User: My target is a tail assembly chaperone: MKEITKKIEYKGNEYKLVFNLNVMEEIQNKYGTVARWGEITDGGKKNEPNIKALRFGITCMINEGIEIDNDEKGTDIPLLTEKQVGRIISELGIEEVAEQMQSAVVDSTKSSEKNS

The starting design is an antibody Fv: VH: EVQLQESGPSLVKPSQTLSLTCSVTGDSLSGGSWSWIRKFPGNKLEYMGYISYYGYTIYHPSLKSRISITRDTSKNQHYLQLSSVTTEDTATYYCANGPLAYWGEGTLVTVSA VL: DIVLTQSPATLSVTPGDSVSLSCRASQSVETALHWYQQKSHESPRLLIKYANELESGIPSRFSGSGSGTDFTLSINSVETEDFGMYFCQQSLNKLSTFGGGTKLEIK

Backbone model:
Amino acid sequence: MKEITKKIEYKGNEYKLVFNLNVMEEIQNKYGTVARWGEITDGGKKNEPNIKALRFGITCMINEGIEIDNDEKGTDIPLLTEKQVGRIISELGIEEVAEQMQSAVVDSTKSSEKNS
Amino acid sequence: EVQLQESGPSLVKPSQTLSLTCSVTGDSLSGGSWSWIRKFPGNKLEYMGYISYYGYTIYHPSLKSRISITRDTSKNQHYLQLSSVTTEDTATYYCANGPLAYWGEGTLVTVSA
Amino acid sequence: DIVLTQSPATLSVTPGDSVSLSCRASQSVETALHWYQQKSHESPRLLIKYANELESGIPSRFSGSGSGTDFTLSINSVETEDFGMYFCQQSLNKLSTFGGGTKLEIK
Repeated sequence: MKEITKKIEYKGNEYKLVFNLNVMEEIQNKYGTVARWGEITDGGKKNEPNIKALRFGITCMINEGIEIDNDEKGTDIPLLTEKQVGRIISELGIEEVAEQMQSAVVDSTKSSEKNS
Repeated sequence: EVQLQESGPSLVKPSQTLSLTCSVTGDSLSGGSWSWIRKFPGNKLEYMGYISYYGYTIYHPSLKSRISITRDTSKNQHYLQLSSVTTEDTATYYCANGPLAYWGEGTLVTVSA
Repeated sequence: DIVLTQSPATLSVTPGDSVSLSCRASQSVETALHWYQQKSHESPRLLIKYANELESGIPSRFSGSGSGTDFTLSINSVETEDFGMYFCQQSLNKLSTFGGGTKLEIK
């Protein structure tokens, strides 16, 4: 199994953005489907973007990356809270972080495009 | 009510860049995502791409080397540029909001020598 | 690309008939499948979103069903204003594709 991982860097820390089945399940539990979550983060029909939905997805993706690294390396790096992720987004810029998130989501789905 | 209107040239020569403007009225534009779609002769629709509320873009892979979608939120406008056009780019071009619930009237662009 | 195949290509009916239009996806799109109507000289009009959710302002004679790869748009008792093109569209991962369309025409 081959994964392409996007990353963001903040104050000397590198955070992997992982979009796998665990992250998909967390998003589905809260927003119904990944497609609905994607629409909500971009404002939906009313052009009212849901910053909370964006932050939730990014938090899930970062924390999955931390958990994978901890399991592989035998470390115990703490997970981030949504408020901590909100500060990261604010300092790095919402456009840059949202682009990296979306790129990671797209990369995770590319293996299914061979049949088109 | 949100209203979208495409504008730009109706005739473009091969190898040139097609440039279109979508003007949006009746709602705040800084809060939205915006799409471009085209309809070829023969009623085939192609989703070209969009610009997200956050400013990043997603493009159809077949257009990725030639397409640029940008915006100017102070003017309530977003733009399509398609470089190196051929006669196969002749189509009616539509702008729409991200979920494709509101569409412009469409503008026919003919690519001809 | 996720390919959406619509059938039939043309459907000829008399007003009052009930009809079903098919859209099939080359891979699962879950419920991220939407239906549009386009009449001559008009822009596309969203009818159904997420397989079965009727868009506000659309008559209740329109309904949608399906999930995964097989989807149906149903029109109960076709009216004269319903003739035109119908397109399905998928939005599974923001790279949308459209079906080839079904033309609904008067018999």

How does it sit?

Model: All structures and outcomes here are computed, with none measured experimentally. Numbering runs sequentially along each chain; binder residues are marked heavy or light, and the rest are the target's.

Heavy Tyr54 in CDR-H2 nestles among Ile51, Leu54, Ile94 and Ala98, while heavy Tyr50 and light Lys94 hold Asp42. CDR-L2 meets the charged Arg36, Glu39 and Lys45. This design is our first baseline.

User: What does light Tyr50Phe do?

Model: It is far inferior by the score. Light Tyr50 rests against Arg36 and hydrogen-bonds to Glu39. Phenylalanine lacks only the hydroxyl, yet no reliable pose emerges, suggesting that this bond matters.

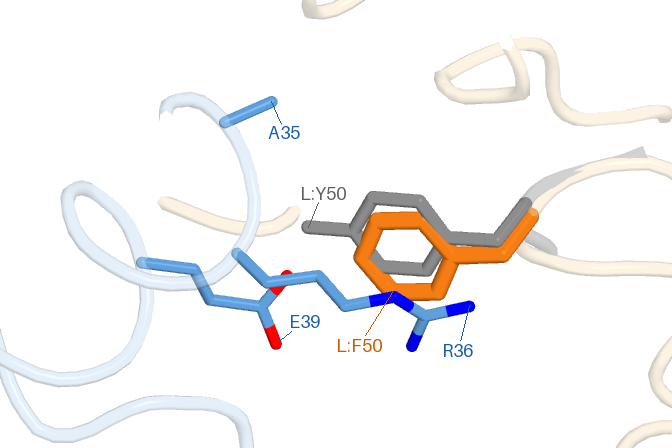
Light Tyr50Phe overlaid on the baseline pose near Ala35, Arg36 and Glu39, with the old side chain gray, the new orange and target residues blue. These views use one predicted model apiece and draw its polar contacts as dashes; the description keeps to bonds found in a majority of the models.

User: And heavy Ser33Ala/heavy Ala101Phe/light Leu95Ile?

Model: That is about level by the score, so the baseline stays. Heavy Ala33 still touches Asp42, heavy Phe101 trades Lys45 for a graze of Glu39, and light 95 still has no steady partner.

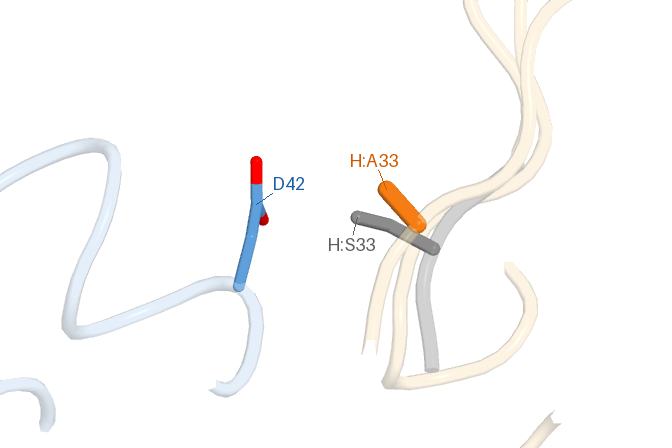
Heavy Ser33Ala beside Asp42.

User: What about heavy Gly32Pro/light Ala32Ser/light Tyr50Arg?

Model: By the score it is far inferior, with no dependable pose. The first two positions only skimmed the target. Arginine removes light Tyr50's ring and hydroxyl and may repel Arg36, though its effect isn't isolated.

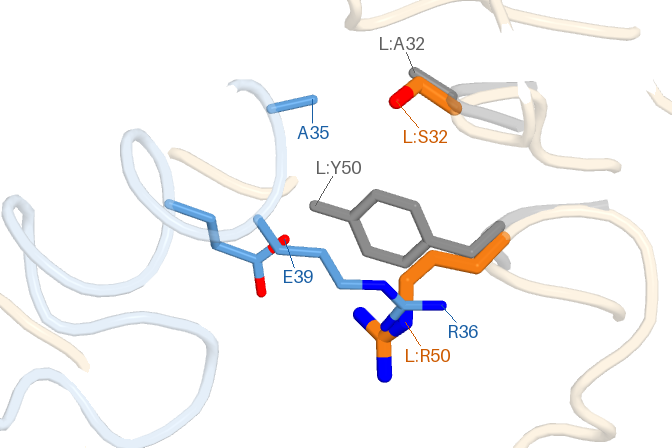
Light Tyr50Arg/light Ala32Ser overlaid on the baseline pose near Ala35, Arg36 and Glu39.

User: How does heavy Tyr54Leu/heavy Gly55Pro/heavy Ile58Leu fare?

Model: This step is far inferior by the score and cannot be placed confidently. Heavy Tyr54 covered a hydrophobic patch and bonded to Thr41's backbone, while heavy Ile58 touched Gln102. Leucine may fill that patch poorly, or proline may distort the loop.

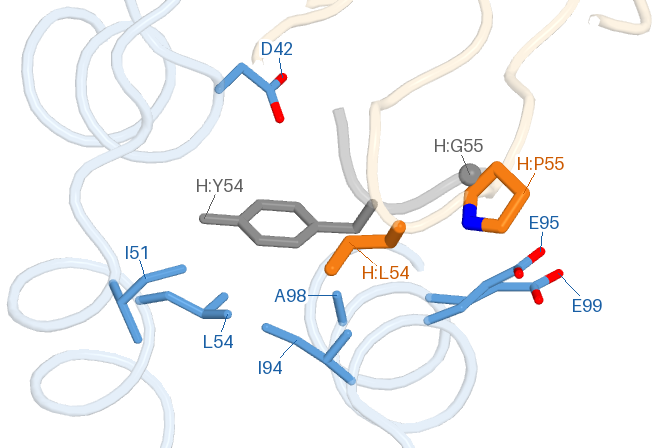
Heavy Tyr54Leu/heavy Gly55Pro overlaid on the baseline pose near Ile51, Leu54, Ile94 and Ala98.

User: And light Asn93Leu?

Model: It is superior by the score and becomes the baseline. In CDR-L3, asparagine merely brushed Gln102 and Thr109; leucine lies against Val105 and Thr109, probably suiting this helix face by burying nonpolar surface. Light Glu30 also gains hydrogen bonds to Gln28 and Val34's backbone.

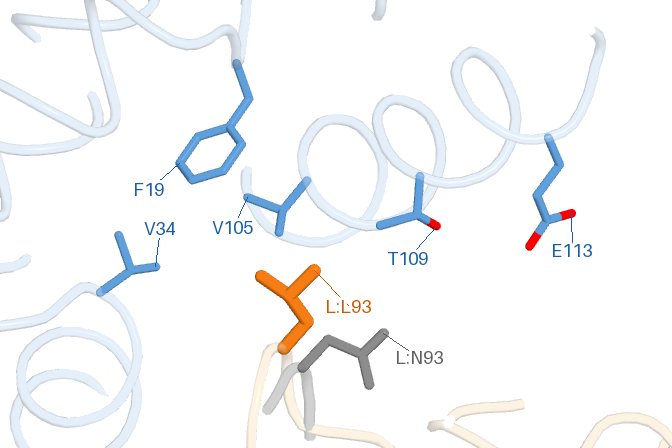
Light Asn93Leu among Phe19, Val34, Val105 and Thr109.

User: What comes of heavy Tyr54Phe/light Glu30Gln/light Lys94Tyr?

Model: The combination is superior by the score, and all three substitutions carry forward. Light 94 exchanges its Asp42 salt bridge for packing along Gln102, Val105 and Val106. Heavy Phe54 loses the Thr41 bond but contacts Pro49, Glu95 and Ala98, and light Gln30 keeps only the Gln28 bond. Heavy Ser52 gains a hydrogen bond to Gln102. Better coverage of that helix may explain the gain, but no single substitution can be credited.

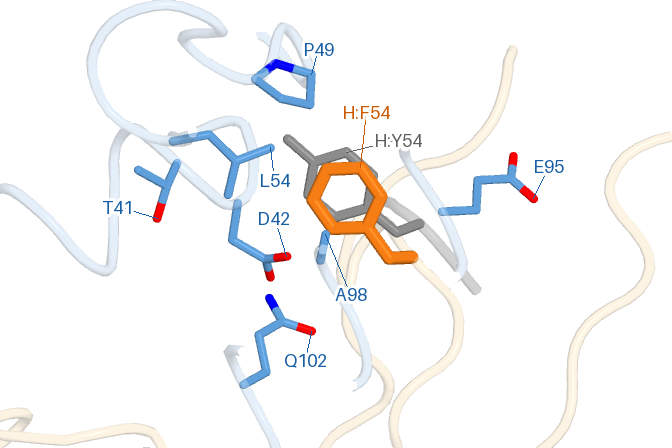
Heavy Tyr54Phe near Thr41, Pro49, Glu95 and Ala98.

User: Then heavy Tyr102Phe/light Gln30Tyr/light Leu93Ser?

Model: The result is far inferior by the score, and the binder shifts. Heavy 102 leaves Lys45, and light Tyr30 swaps the Gln28 bond for Met24, Val34 and Thr109. Serine gives up light Leu93's packing against Phe19, Val105 and Thr109, plausibly a costly loss.

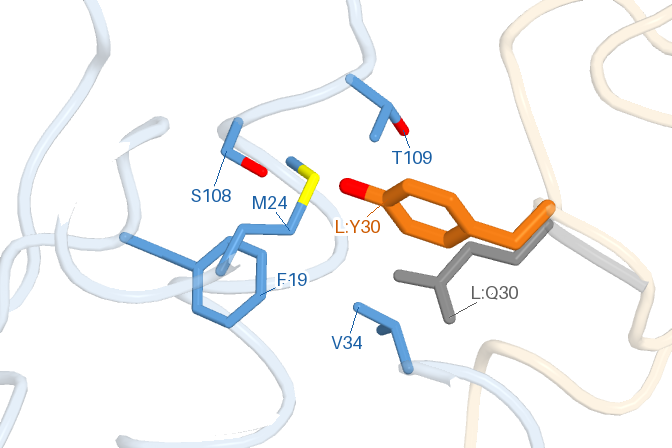
Light Gln30Tyr near Met24, Val34 and Thr109, with the old binder overlaid on the new pose.

User: What about heavy Phe54Trp/heavy Tyr56His/light Tyr94Trp?

Model: By the score it roughly ties, leaving the baseline in place. The tryptophans broaden the packing and bond to the target's backbone, heavy at Thr41 and light at Gly38. Heavy 56 loses Val106, however, and light Leu93 loses Thr109. Larger rings appear tolerated.

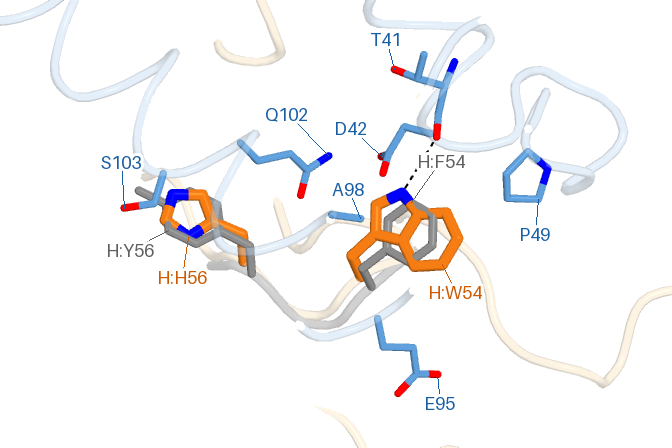
Heavy Phe54Trp/heavy Tyr56His near Thr41, Pro49, Ala98 and Gln102.

User: And heavy Gly32Leu/heavy Gly55Lys/light Glu53Gly?

Model: That variant is far inferior by the score and lacks a trustworthy pose. It removes light Glu53's salt bridge to Arg36. Both heavy glycines hardly touched the target, but might permit loop shapes that larger residues resist.

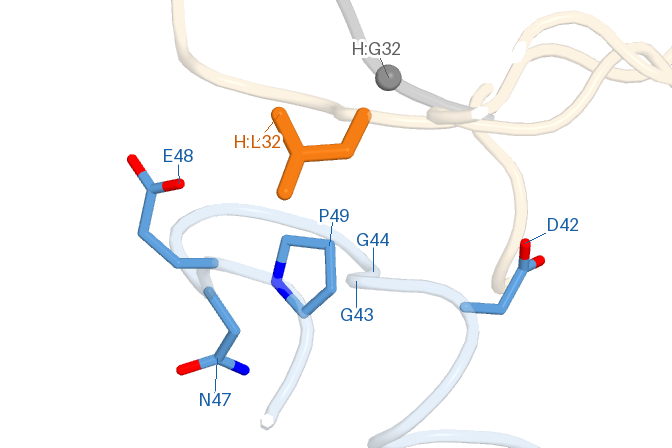
Heavy Gly32Leu near Asp42, Gly44 and Asn47.

User: How about heavy Ser33Phe/heavy Tyr50His/light Leu93Ile?

Model: It is far inferior by the score. Heavy His50 keeps the Asp42 bond, but heavy Phe33 presses on Asp42, Gly43 and Gly44, where serine made little contact. Light Ile93 retains Val105 without Phe19 or Thr109. The pose moves, perhaps through crowding, and heavy Ser52 and heavy Tyr53 lose hydrogen bonds.

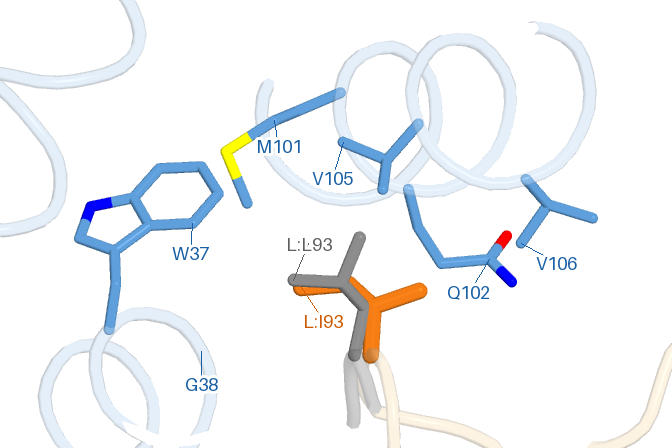
Light Leu93Ile near Gln102 and Val105, with the old binder overlaid on the new pose.

User: What does heavy Tyr50Phe/heavy Phe54Val/light Tyr94Thr give?

Model: A design far inferior by the score, with no settled placement. It removes the hydroxyl bonding to Asp42, the ring against Pro49 and Ala98, and the ring along Val105. Any of these losses could matter.

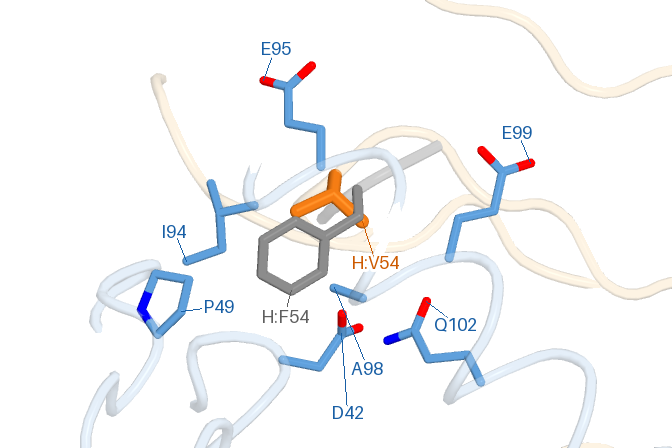
Heavy Phe54Val overlaid on the baseline pose near Pro49, Glu95 and Ala98.

User: And heavy Ser52Thr/heavy Phe54Tyr/light Ser91Asp?

Model: By the score, this step is far inferior, and its pose is uncertain. Tyrosine was accommodated at heavy 54 earlier, so suspicion falls on the others. Threonine could disturb heavy Ser52's bond to Gln102, or aspartate could bury a charge near Ala35.

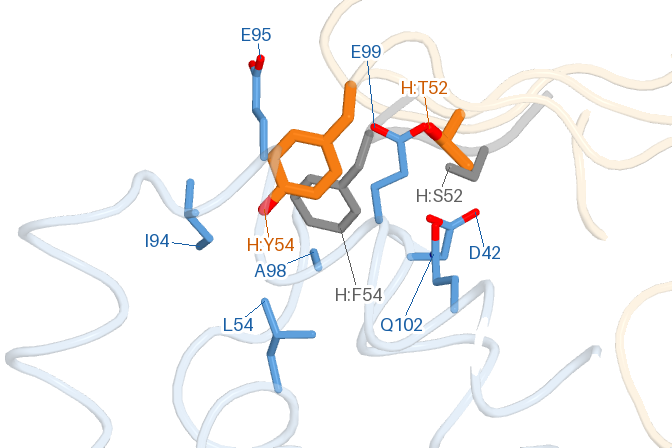
Heavy Phe54Tyr/heavy Ser52Thr overlaid on the baseline pose near Asp42, Ala98 and Gln102.

User: What about heavy Gly31Ser/heavy Tyr56Val/light Leu95Gly?

Model: This set is superior by the score and becomes the baseline. Heavy Val56 keeps Glu99 and Gln102 but releases Ser103 and Val106. Heavy 31 still grazes Asn47, and light 95 has no lasting contact. These contacts don't explain the gain, which may be indirect: heavy Phe54 adds Glu99 and Gln102, while light Leu93 trades Thr109 for Trp37.

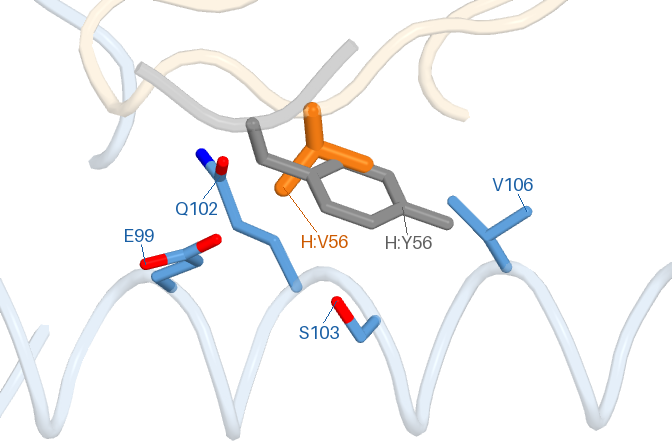
Heavy Tyr56Val beside Glu99, Gln102, Ser103 and Val106.

User: And light Glu55Arg?

Model: The substitution is inferior by the score and is dropped. Glutamate formed a salt bridge with Lys45, whereas arginine finds no stable partner, probably because like charges repel. A new bridge from light Lys49 to Glu39 apparently cannot compensate.

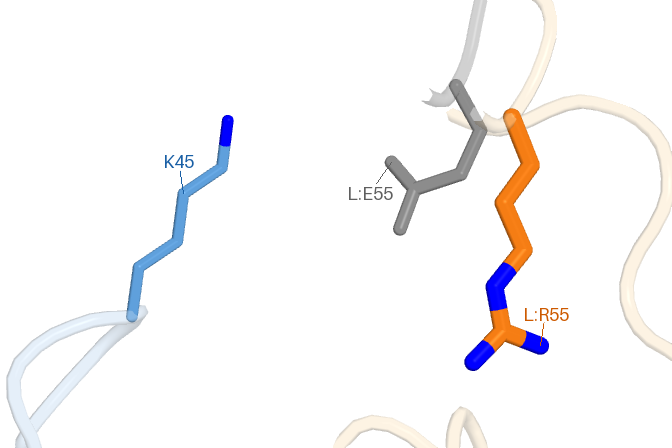
Light Glu55Arg beside Lys45.

User: How does heavy Gly32Asn/heavy Tyr50Ser/heavy Val56Ala do?

Model: It is far inferior by the score, with a displaced pose. Heavy Ser50 seems too short to keep the Asp42 bond, and heavy Ser33 and heavy Tyr53 lose theirs too. Heavy Ala56 exchanges Gln102 for Ala98, while heavy Asn32 only skims the target.

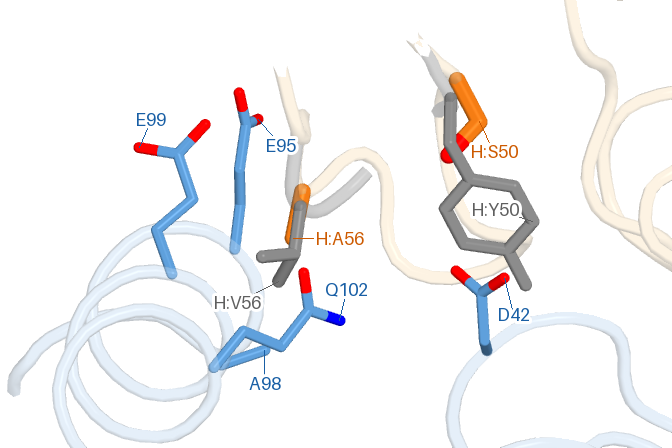
Heavy Val56Ala/heavy Tyr50Ser near Asp42, Ala98 and Glu99, with the old binder overlaid on the new pose.

User: Which design is best overall?

Model: The baseline carrying heavy Gly31Ser/Tyr54Phe/Tyr56Val and light Glu30Gln/Asn93Leu/Lys94Tyr/Leu95Gly is far superior to the start by the score, with a confidently predicted interface: VH: EVQLQESGPSLVKPSQTLSLTCSVTGDSLSSGSWSWIRKFPGNKLEYMGYISYFGVTIYHPSLKSRISITRDTSKNQHYLQLSSVTTEDTATYYCANGPLAYWGEGTLVTVSA VL: DIVLTQSPATLSVTPGDSVSLSCRASQSVQTALHWYQQKSHESPRLLIKYANELESGIPSRFSGSGSGTDFTLSINSVETEDFGMYFCQQSLLYGSTFGGGTKLEIK

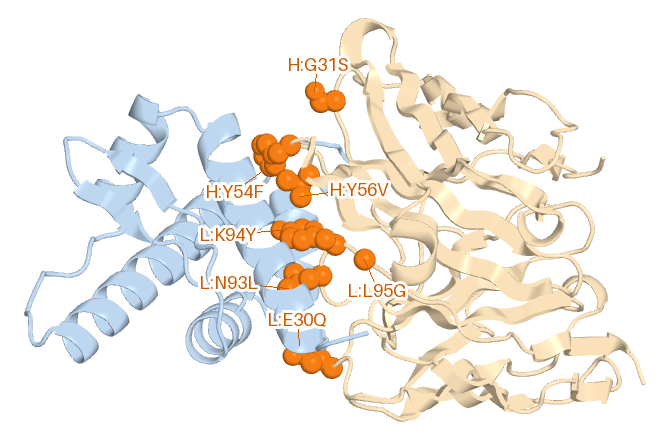
The final complex, with the target pale blue, the binder pale orange and substituted side chains as orange spheres.

User: What does this target want from a binder?

Model: The predictions favor nonpolar packing beside precise polar contacts. Leucine at light 93, against Phe19, Val34, Trp37 and Val105, is the only gain tested alone. Combined substitutions support aromatic rings at heavy 54 and light 94, with valine sufficient at heavy 56.

They also favor tyrosine at light 50 for Glu39 and glutamate at light 55 for Lys45. Less directly, they support light Glu53 for Arg36, heavy Ser52 for Gln102, and heavy Tyr50, heavy Tyr53 and a small heavy 33 around Asp42. To preserve predicted binding, avoid removing the hydroxyl at position 50 of either chain, placing positive charge opposite Arg36 or Lys45, or shrinking the hydrophobic anchors.